Designing a minibinder against a cyanobacterial C-methyltransferase domain

A protein surface that mixes exposed hydrocarbon with charge poses a chemical problem: a binder must cover the greasy side chains without stranding charged groups away from water. The site on this C-methyltransferase domain-containing protein, from the Cyanobacteriota/Melainabacteria group, was such a surface, with leucine, isoleucine and phenylalanine lying among lysines and arginines.

Target sequence: MIKGIKMQYFEEFLKKINFEKQLKKMAKVYKNKKILIYGAGSFYEVLHSNYDLSCLNIIGISDKNKTAGNVQTLYGYPAIKPGDIKKINPDVILVGLPDPIYLIEALKIDYSGIKIAPLVNKDRIEFLREILKI

Starting binder, a helical design of 88 residues: SALEDLKATVNGLFDRIDASDDDEEIKELLAQARDAVQSYLENNEPSPRTAKRLQILLYLFQVMIEHGDIDSDPQQEAFREAARILSQ

Here is the predicted structure of the unmutated complex.
């Protein structure tokens, strides 16, 4: 029950920010780039279940808890231990949280030299429209 | 009013930006929105609240024009800072 309500909230959030359009733009930006997903919690589960990420070259997925052990795959991707990320040497780590700022900052320290960016961005045009509501 | 005319103009530009997949067209539309807001501020005396919000828009438009990639650090930082200021 609580889990189902949380899933519905994440689904509505992703529609509100027009993640489908963001995904198309990311496919252009990250064309031919090796992508590692970091953060495989319940938000990522909803995102993965509702959107086709095959346009992105995701070479692996990491999560401090879910890929710390002897997990071979997660969501159909290679499960990469956080300690192995530098060996994998992705071009970009996309953080799979709805509000990733603190994790992005920590990952920039831990994986200096690798681009760290959010998987999900707030709808920037809608944000601009809200500012204009004067 | 001049403010309502500005809002209509800029929202129309946002609609065109939302509809576009052309990065150069988006940059030009952002520049038009920036210029419209800038002209309004030069020719009018808005309230302090309105002026502050329009100045934030000018800043964000310029960052988006200069740093067009959605994943750029300058753009991400600018939107985060704007959200922080506006939440006060």
């Amino acid at each position: 029950m609580i889990k189902g309500i949380k899933m519905q909230y994440f689904e509505e959030f992703l529609k509100k920010i027009n993640f489908e359009k963001q995904l198309k733009k990311m496919a252009k930006v990250y064309k031919n780039k090796k992508i590692l997903i970091y953060g495989a919690g319940s938000f990522y589960e909803v995102l993965h279940s509702n959107y086709d990420l095959s346009c992105l070259n995701i070479i692996g997925i990491s999560d401090k808890n879910k890929t710390a052990g002897n997990v071979q795959t997660l969501y159909g991707y290679p499960a990469i231990k956080p300690g192995d990320i530098k060996k994998i040497n992705p071009d970009v780590i996309l953080v799979g949280l709805p509000d990733p700022i603190y994790l992005i900052e920590a990952l920039k320290i831990d994986y200096s030299g690798i681009k760290i960016a959010p998987l999900v961005n707030k709808d920037r045009i809608e944000f601009l429209r809200e500012i204009l509501k004067i | 009013s001049a403010l309502e005319d500005l809002k209509a103009t800029v929202n129309g530009l946002f609609d065109r930006i939302d509809a576009s997949d052309d990065d150069e067209e988006i940059k030009e539309l952002l520049a038009q929105a920036r210029d419209a807001v800038q002209s309004y501020l030069e020719n009018n005396e808005p309230s302090p609240r309105t002026a502050k919000r329009l100045q934030i828009l000018l800043y964000l438009f310029q960052v988006m024009i200069e740093h067009g990639d959605i994943d750029s650090d300058p753009q991400q930082e600018a939107f985060r800072e704007a959200a922080r200021i506006l939440s006060q």

Nothing was measured in the laboratory; every structure and every effect on binding was computed. Each variant carried one mutation in the binder and was compared with the incumbent, the best design up to that point.

Variant 1. F79K replaced a helix 4 phenylalanine that lay against the target's Arg124, Phe127 and Leu128. The predicted verdict was an impaired binder. Lysine kept only the Phe127 contact, and the binder's Gln75 lost hold of target Arg124. A flexible, charged chain was probably a poor substitute for a broad ring.

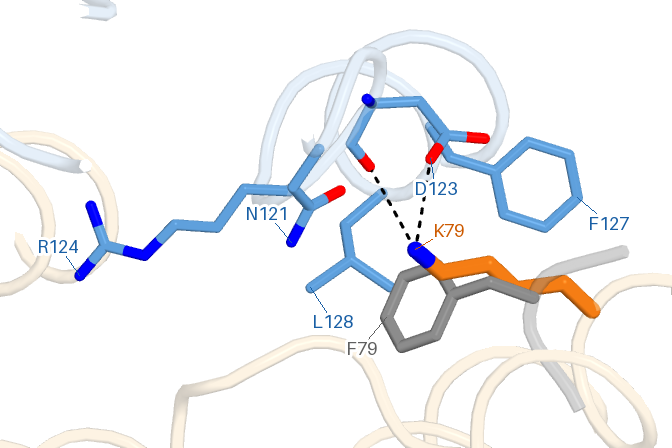
F79K, with the old side chain in gray, the new one in orange and target residues, including Arg124, Phe127 and Leu128, in blue. These views use one predicted model apiece and draw its polar contacts as dashes; a bond that most other predictions lack is treated as absent in the text.

Variant 2. R53K changed a helix 3 arginine that touched target Ile131 and hydrogen-bonded to the backbone of Glu130 and Ile131. Predicted affinity was essentially unaltered. Lysine retained the packing without the hydrogen bonds, suggesting that those bonds were dispensable here.

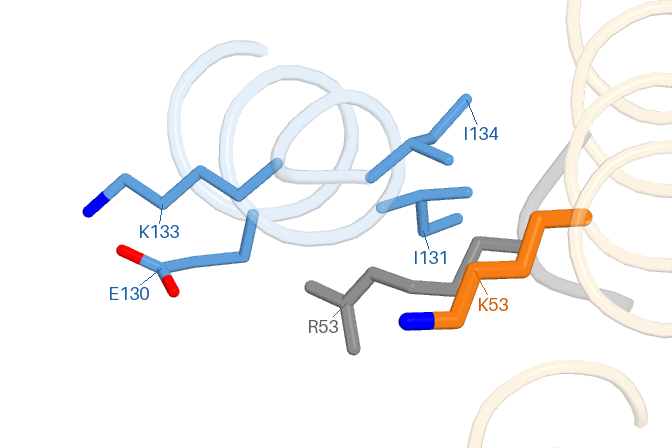
R53K beside target Glu130, Ile131, Lys133 and Ile134.

Variant 3. R49L altered a helix 3 arginine that only grazed the target's Lys133 and Ile134. As modeled, it appeared to leave binding unaffected. Leucine found no lasting partner, so this position probably lay too far out to matter.

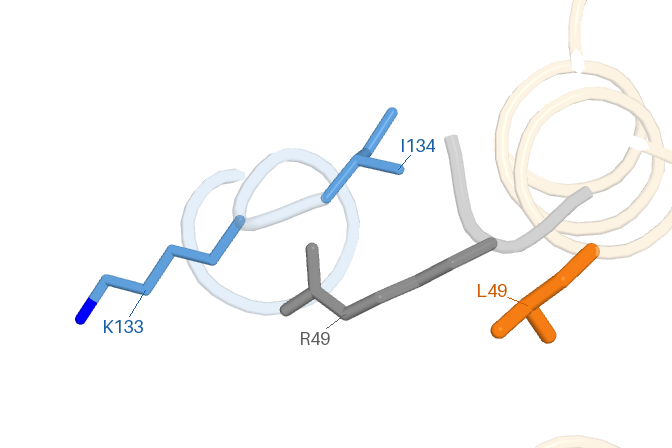
R49L near target Lys133 and Ile134.

Variant 4. L60A shortened a helix 3 leucine that rested on target Phe127 and Leu128. With this mutation, affinity was expected to fall. Alanine hardly reached Leu128 and missed Phe127. New contacts elsewhere, including a salt bridge from binder Asp23 to target Lys25, apparently could not repay the lost nonpolar packing.

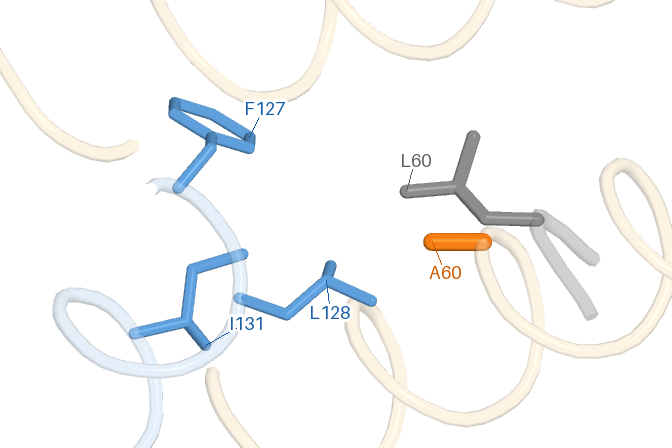
L60A with target Phe127, Leu128 and Ile131.

Variant 5. K7L exchanged a helix 1 lysine that leaned on target Leu132. The computed verdict was an equivalent binder. Leucine made the same contact, which the hydrocarbon stem of lysine had presumably served well enough.

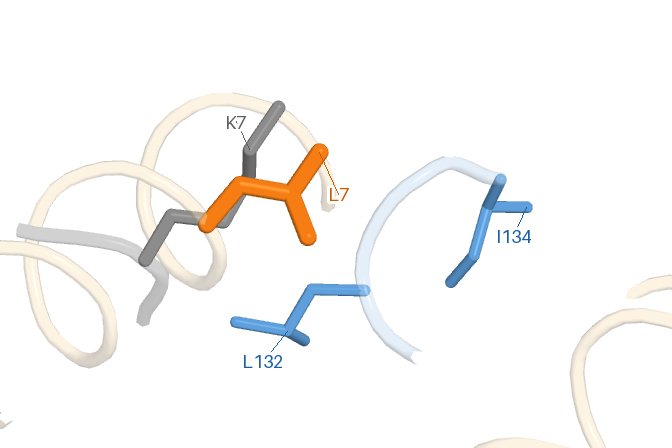
K7L next to target Leu132 and Ile134.

Variant 6. T50I replaced a helix 3 threonine in contact with the target's last residue, Ile134. Predicted affinity stayed in the same class. Isoleucine touched the same partner, and new hydrogen bonds elsewhere brought no evident benefit. Extra hydrocarbon may have offered little against an exposed chain end.

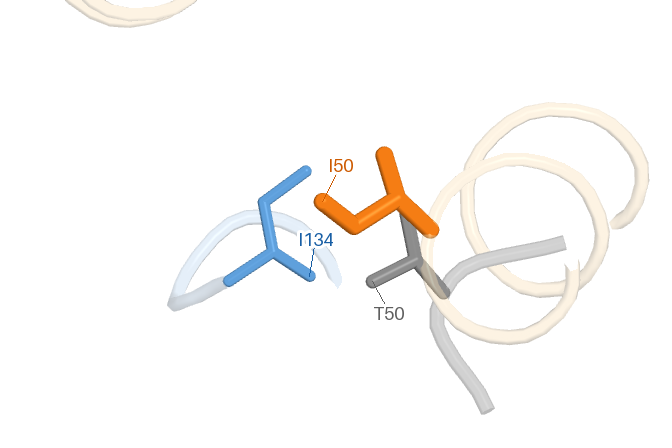
T50I and target Ile134.

Variant 7. K7P put proline in place of the helix 1 lysine that touched target Leu132. In the model, binding appeared unchanged. Proline still met Leu132, while the binder's Asn11 gained a hydrogen bond to target Arg129 and its Asp71 lost a salt bridge to target Lys115. Although proline often disrupts helices, this position seemed to ask only for modest nonpolar contact.

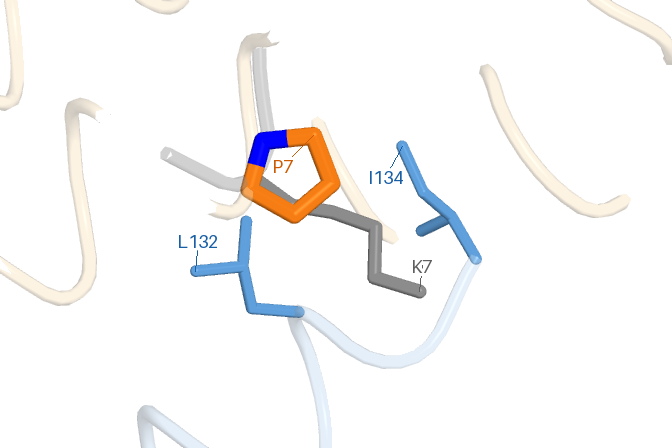
K7P alongside target Leu132 and Ile134.

Variant 8. F61K removed a helix 3 ring that sat against target Leu128. A binder carrying it was predicted to lose affinity. Lysine merely brushed Leu128, and the binder's Met64 lost that contact too. The likely cost was poorer hydrophobic cover for this target leucine.

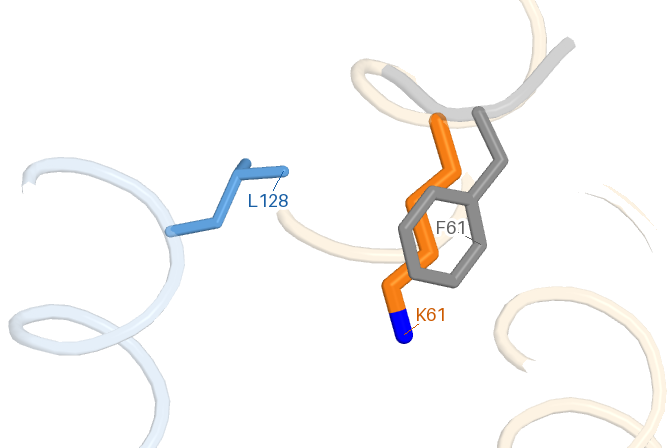
F61K facing target Leu128.

Variant 9. F14Y added a hydroxyl to a helix 1 ring that contacted target Ile125, Leu128 and Arg129. The predicted verdict was an improved binder, and it became the incumbent. Tyrosine stayed on Leu128 and Arg129 and hydrogen-bonded to the Leu128 backbone, plausibly adding a polar anchor to the aromatic packing. Other contacts also shifted: the binder's Asp18 and Asp71 lost salt bridges to target Arg129 and Lys115, respectively, while Asp71 gained a hydrogen bond to target Asn121.

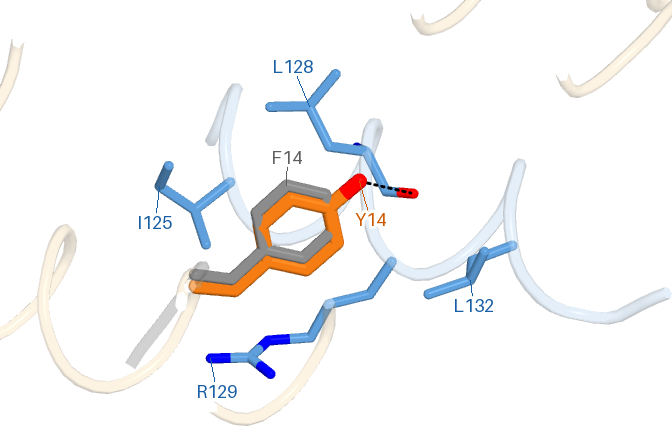
F14Y among target Ile125, Leu128, Arg129 and Leu132.

Variant 10. R53Y replaced the helix 3 arginine that bonded to the backbone of target Glu130 and Ile131 and now touched both Ile131 and Ile134. Predicted affinity was compromised. Tyrosine kept the packing and lost the hydrogen bonds. Since lysine had lost them without penalty, the better explanation may be that the end of this target helix preferred a flexible, positive side chain.

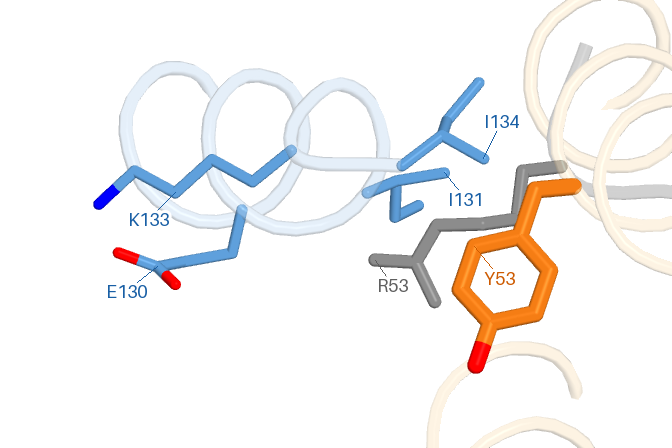
R53Y with target Glu130, Ile131, Lys133 and Ile134.

Variant 11. G68P changed a loop glycine that had no persistent contact with the target. As modeled, it appeared to enhance binding, and the new incumbent carried both F14Y and G68P. Proline made no steady contact either, so contacts did not explain the gain. Its ring may have stiffened the loop that presented binder residues 69 to 71.

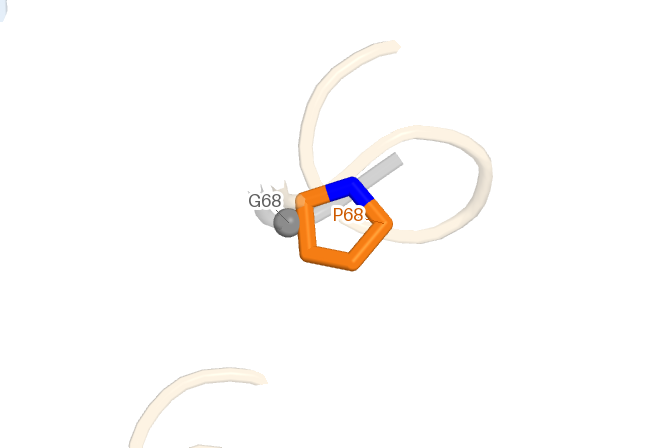
G68P, with no target residue close enough to be drawn.

Variant 12. R16Q neutralized a helix 1 arginine that stood clear of the target. Affinity was expected to hold steady. Glutamine also stayed clear. The backbone hydrogen bond made by the binder's Tyr14 disappeared in this model, a caution against crediting that bond alone for the gain from F14Y.

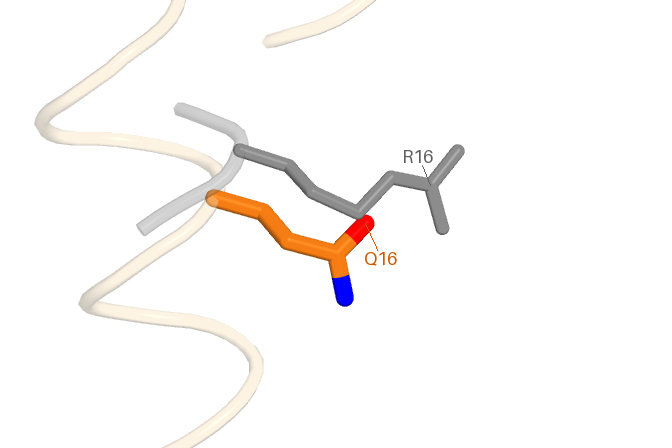
R16Q, with no target residue within drawing range.

Variant 13. F79Q put an amide in place of the helix 4 ring that spanned target Arg124, Phe127 and Leu128. The computed verdict was a severely impaired binder. Glutamine reached only Phe127, and the binder's loop lost contacts with target Val29 and Arg124. Because neutral glutamine and charged lysine both fared poorly, the missing ring was the likely common cause.

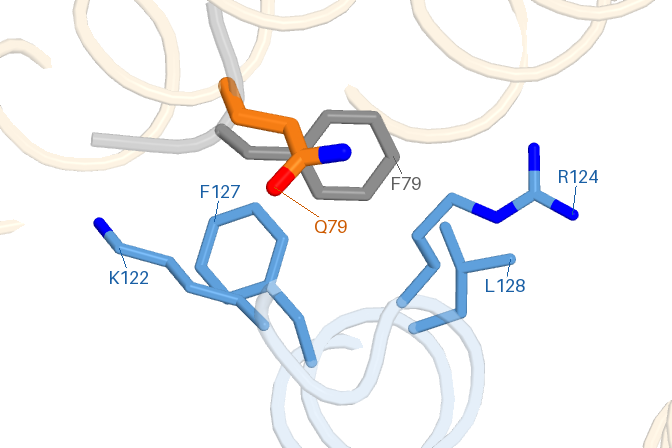
F79Q near target Lys122, Arg124, Phe127 and Leu128.

Variant 14. A82E enlarged a helix 4 alanine that nestled against target Phe127. Predicted affinity was badly compromised. Glutamate made no stable contact, and the binder's loop lost its links to target Val29 and Arg124 and its hydrogen bond to Tyr30. A longer, charged side chain probably could not fit where a methyl group had met the ring.

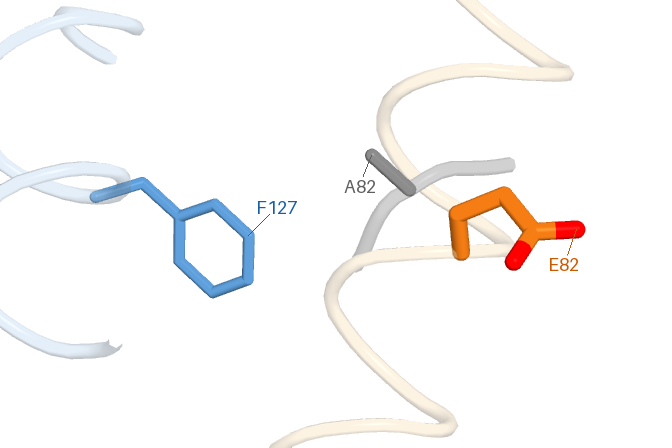
A82E opposite target Phe127.

Variant 15. D18P replaced a helix 1 aspartate that touched target Ile125 and held target Lys21 through a salt bridge and a backbone hydrogen bond. In the model, it appeared to impair binding greatly. Proline kept the packing and the backbone bond but could not form the salt bridge. That loss may have combined with strain in the helix, since proline lacks the backbone NH that helices normally use.

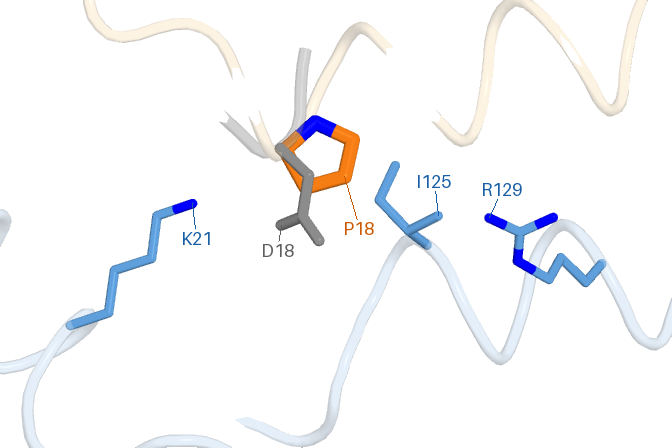
D18P with target Lys21, Ile125 and Arg129.

Variant 16. R80M changed a helix 4 arginine that lay on target Ile101. With this mutation, affinity was predicted to fall sharply. Methionine touched target Ile104 instead, the binder's Asp73 switched its salt bridge from target Lys108 to Lys115, and its Asp18 lost the bridge to target Lys21. Arginine may have helped position this edge of the interface, though the contacts did not clearly account for so large a drop.

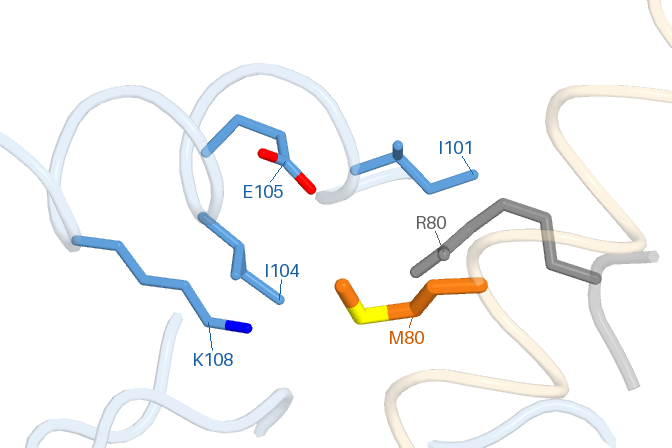
R80M near target Ile101, Ile104, Glu105 and Lys108.

Variant 17. L60R introduced a charge at the helix 3 leucine that covered target Phe127 and Leu128. The predicted verdict was a far poorer binder. The complex could not be modeled with confidence, so no new contacts could be assigned. Taken with L60A, this suggested that the position needed both adequate size and nonpolar character.

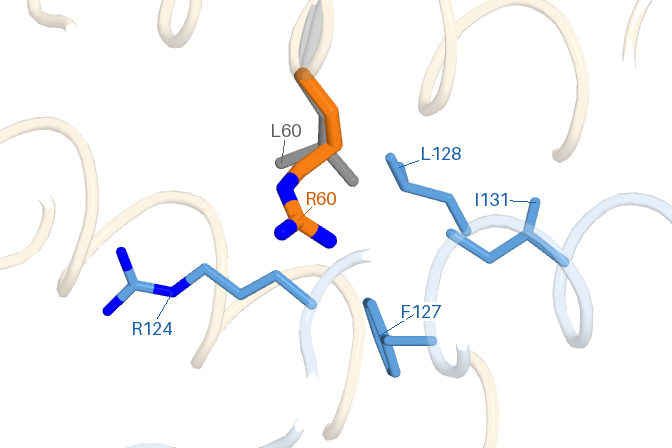
L60R, laid onto the earlier design's pose, with target Arg124, Phe127, Leu128 and Ile131.

Variant 18. D71N converted a loop aspartate that hydrogen-bonded to target Tyr30 and Asn121 and rested on Tyr30 and Ala117. Predicted affinity improved, and the mutation was kept. Asparagine preserved those hydrogen bonds and the Ala117 contact, and added bonds to target Lys115, through the binder's backbone, and to the backbone of target Pro118. Unlike aspartate, its side chain can donate a hydrogen bond to a carbonyl, which probably suited this spot.

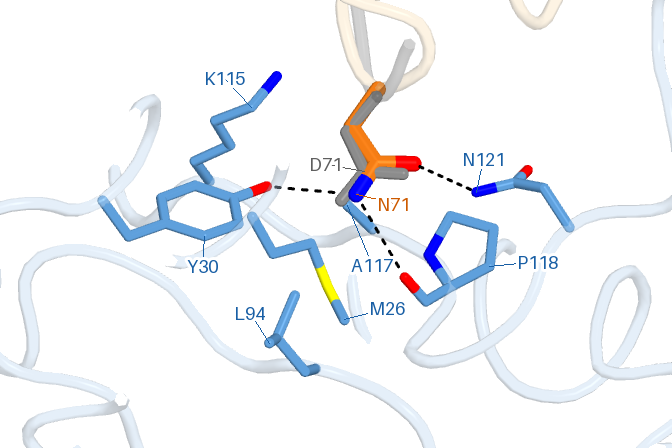
D71N among target Tyr30, Lys115, Ala117, Pro118 and Asn121.

The best design combined F14Y, G68P and D71N. It was predicted to bind far better than the starting binder, with a confidently modeled interface.

Final sequence: SALEDLKATVNGLYDRIDASDDDEEIKELLAQARDAVQSYLENNEPSPRTAKRLQILLYLFQVMIEHPDINSDPQQEAFREAARILSQ

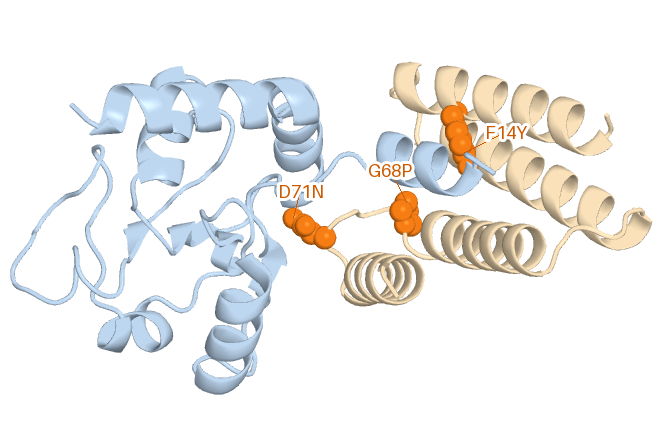
The final complex, with the target in pale blue, the binder in pale orange and the side chains that differ from the start as orange spheres.

Above all, the predictions favored close nonpolar cover for the target's Phe127 and Leu128. In the binder, that meant leucine at 60, phenylalanine at 61 and 79, and a small alanine at 82. Shrinking Leu60 or placing charged or polar groups in this cluster weakened predicted binding. The binder's Leu57, Met64, Ala83 and Leu86 extended the packing but were not varied.

Around that core, the predictions favored binder side chains that combined packing with polar character: tyrosine at 14 against target Leu128 and Arg129, asparagine at 71 near target Tyr30, Pro118 and Asn121, aspartate at 18 near target Lys21, arginine or lysine at 53, and arginine at 80. The substitutions to avoid there were proline at 18, tyrosine at 53 and methionine at 80, whereas proline was favored in the loop at 68. Binder positions 7, 16, 49 and 50 tolerated the changes tried, and adding hydrocarbon at the fringe brought no predicted gain.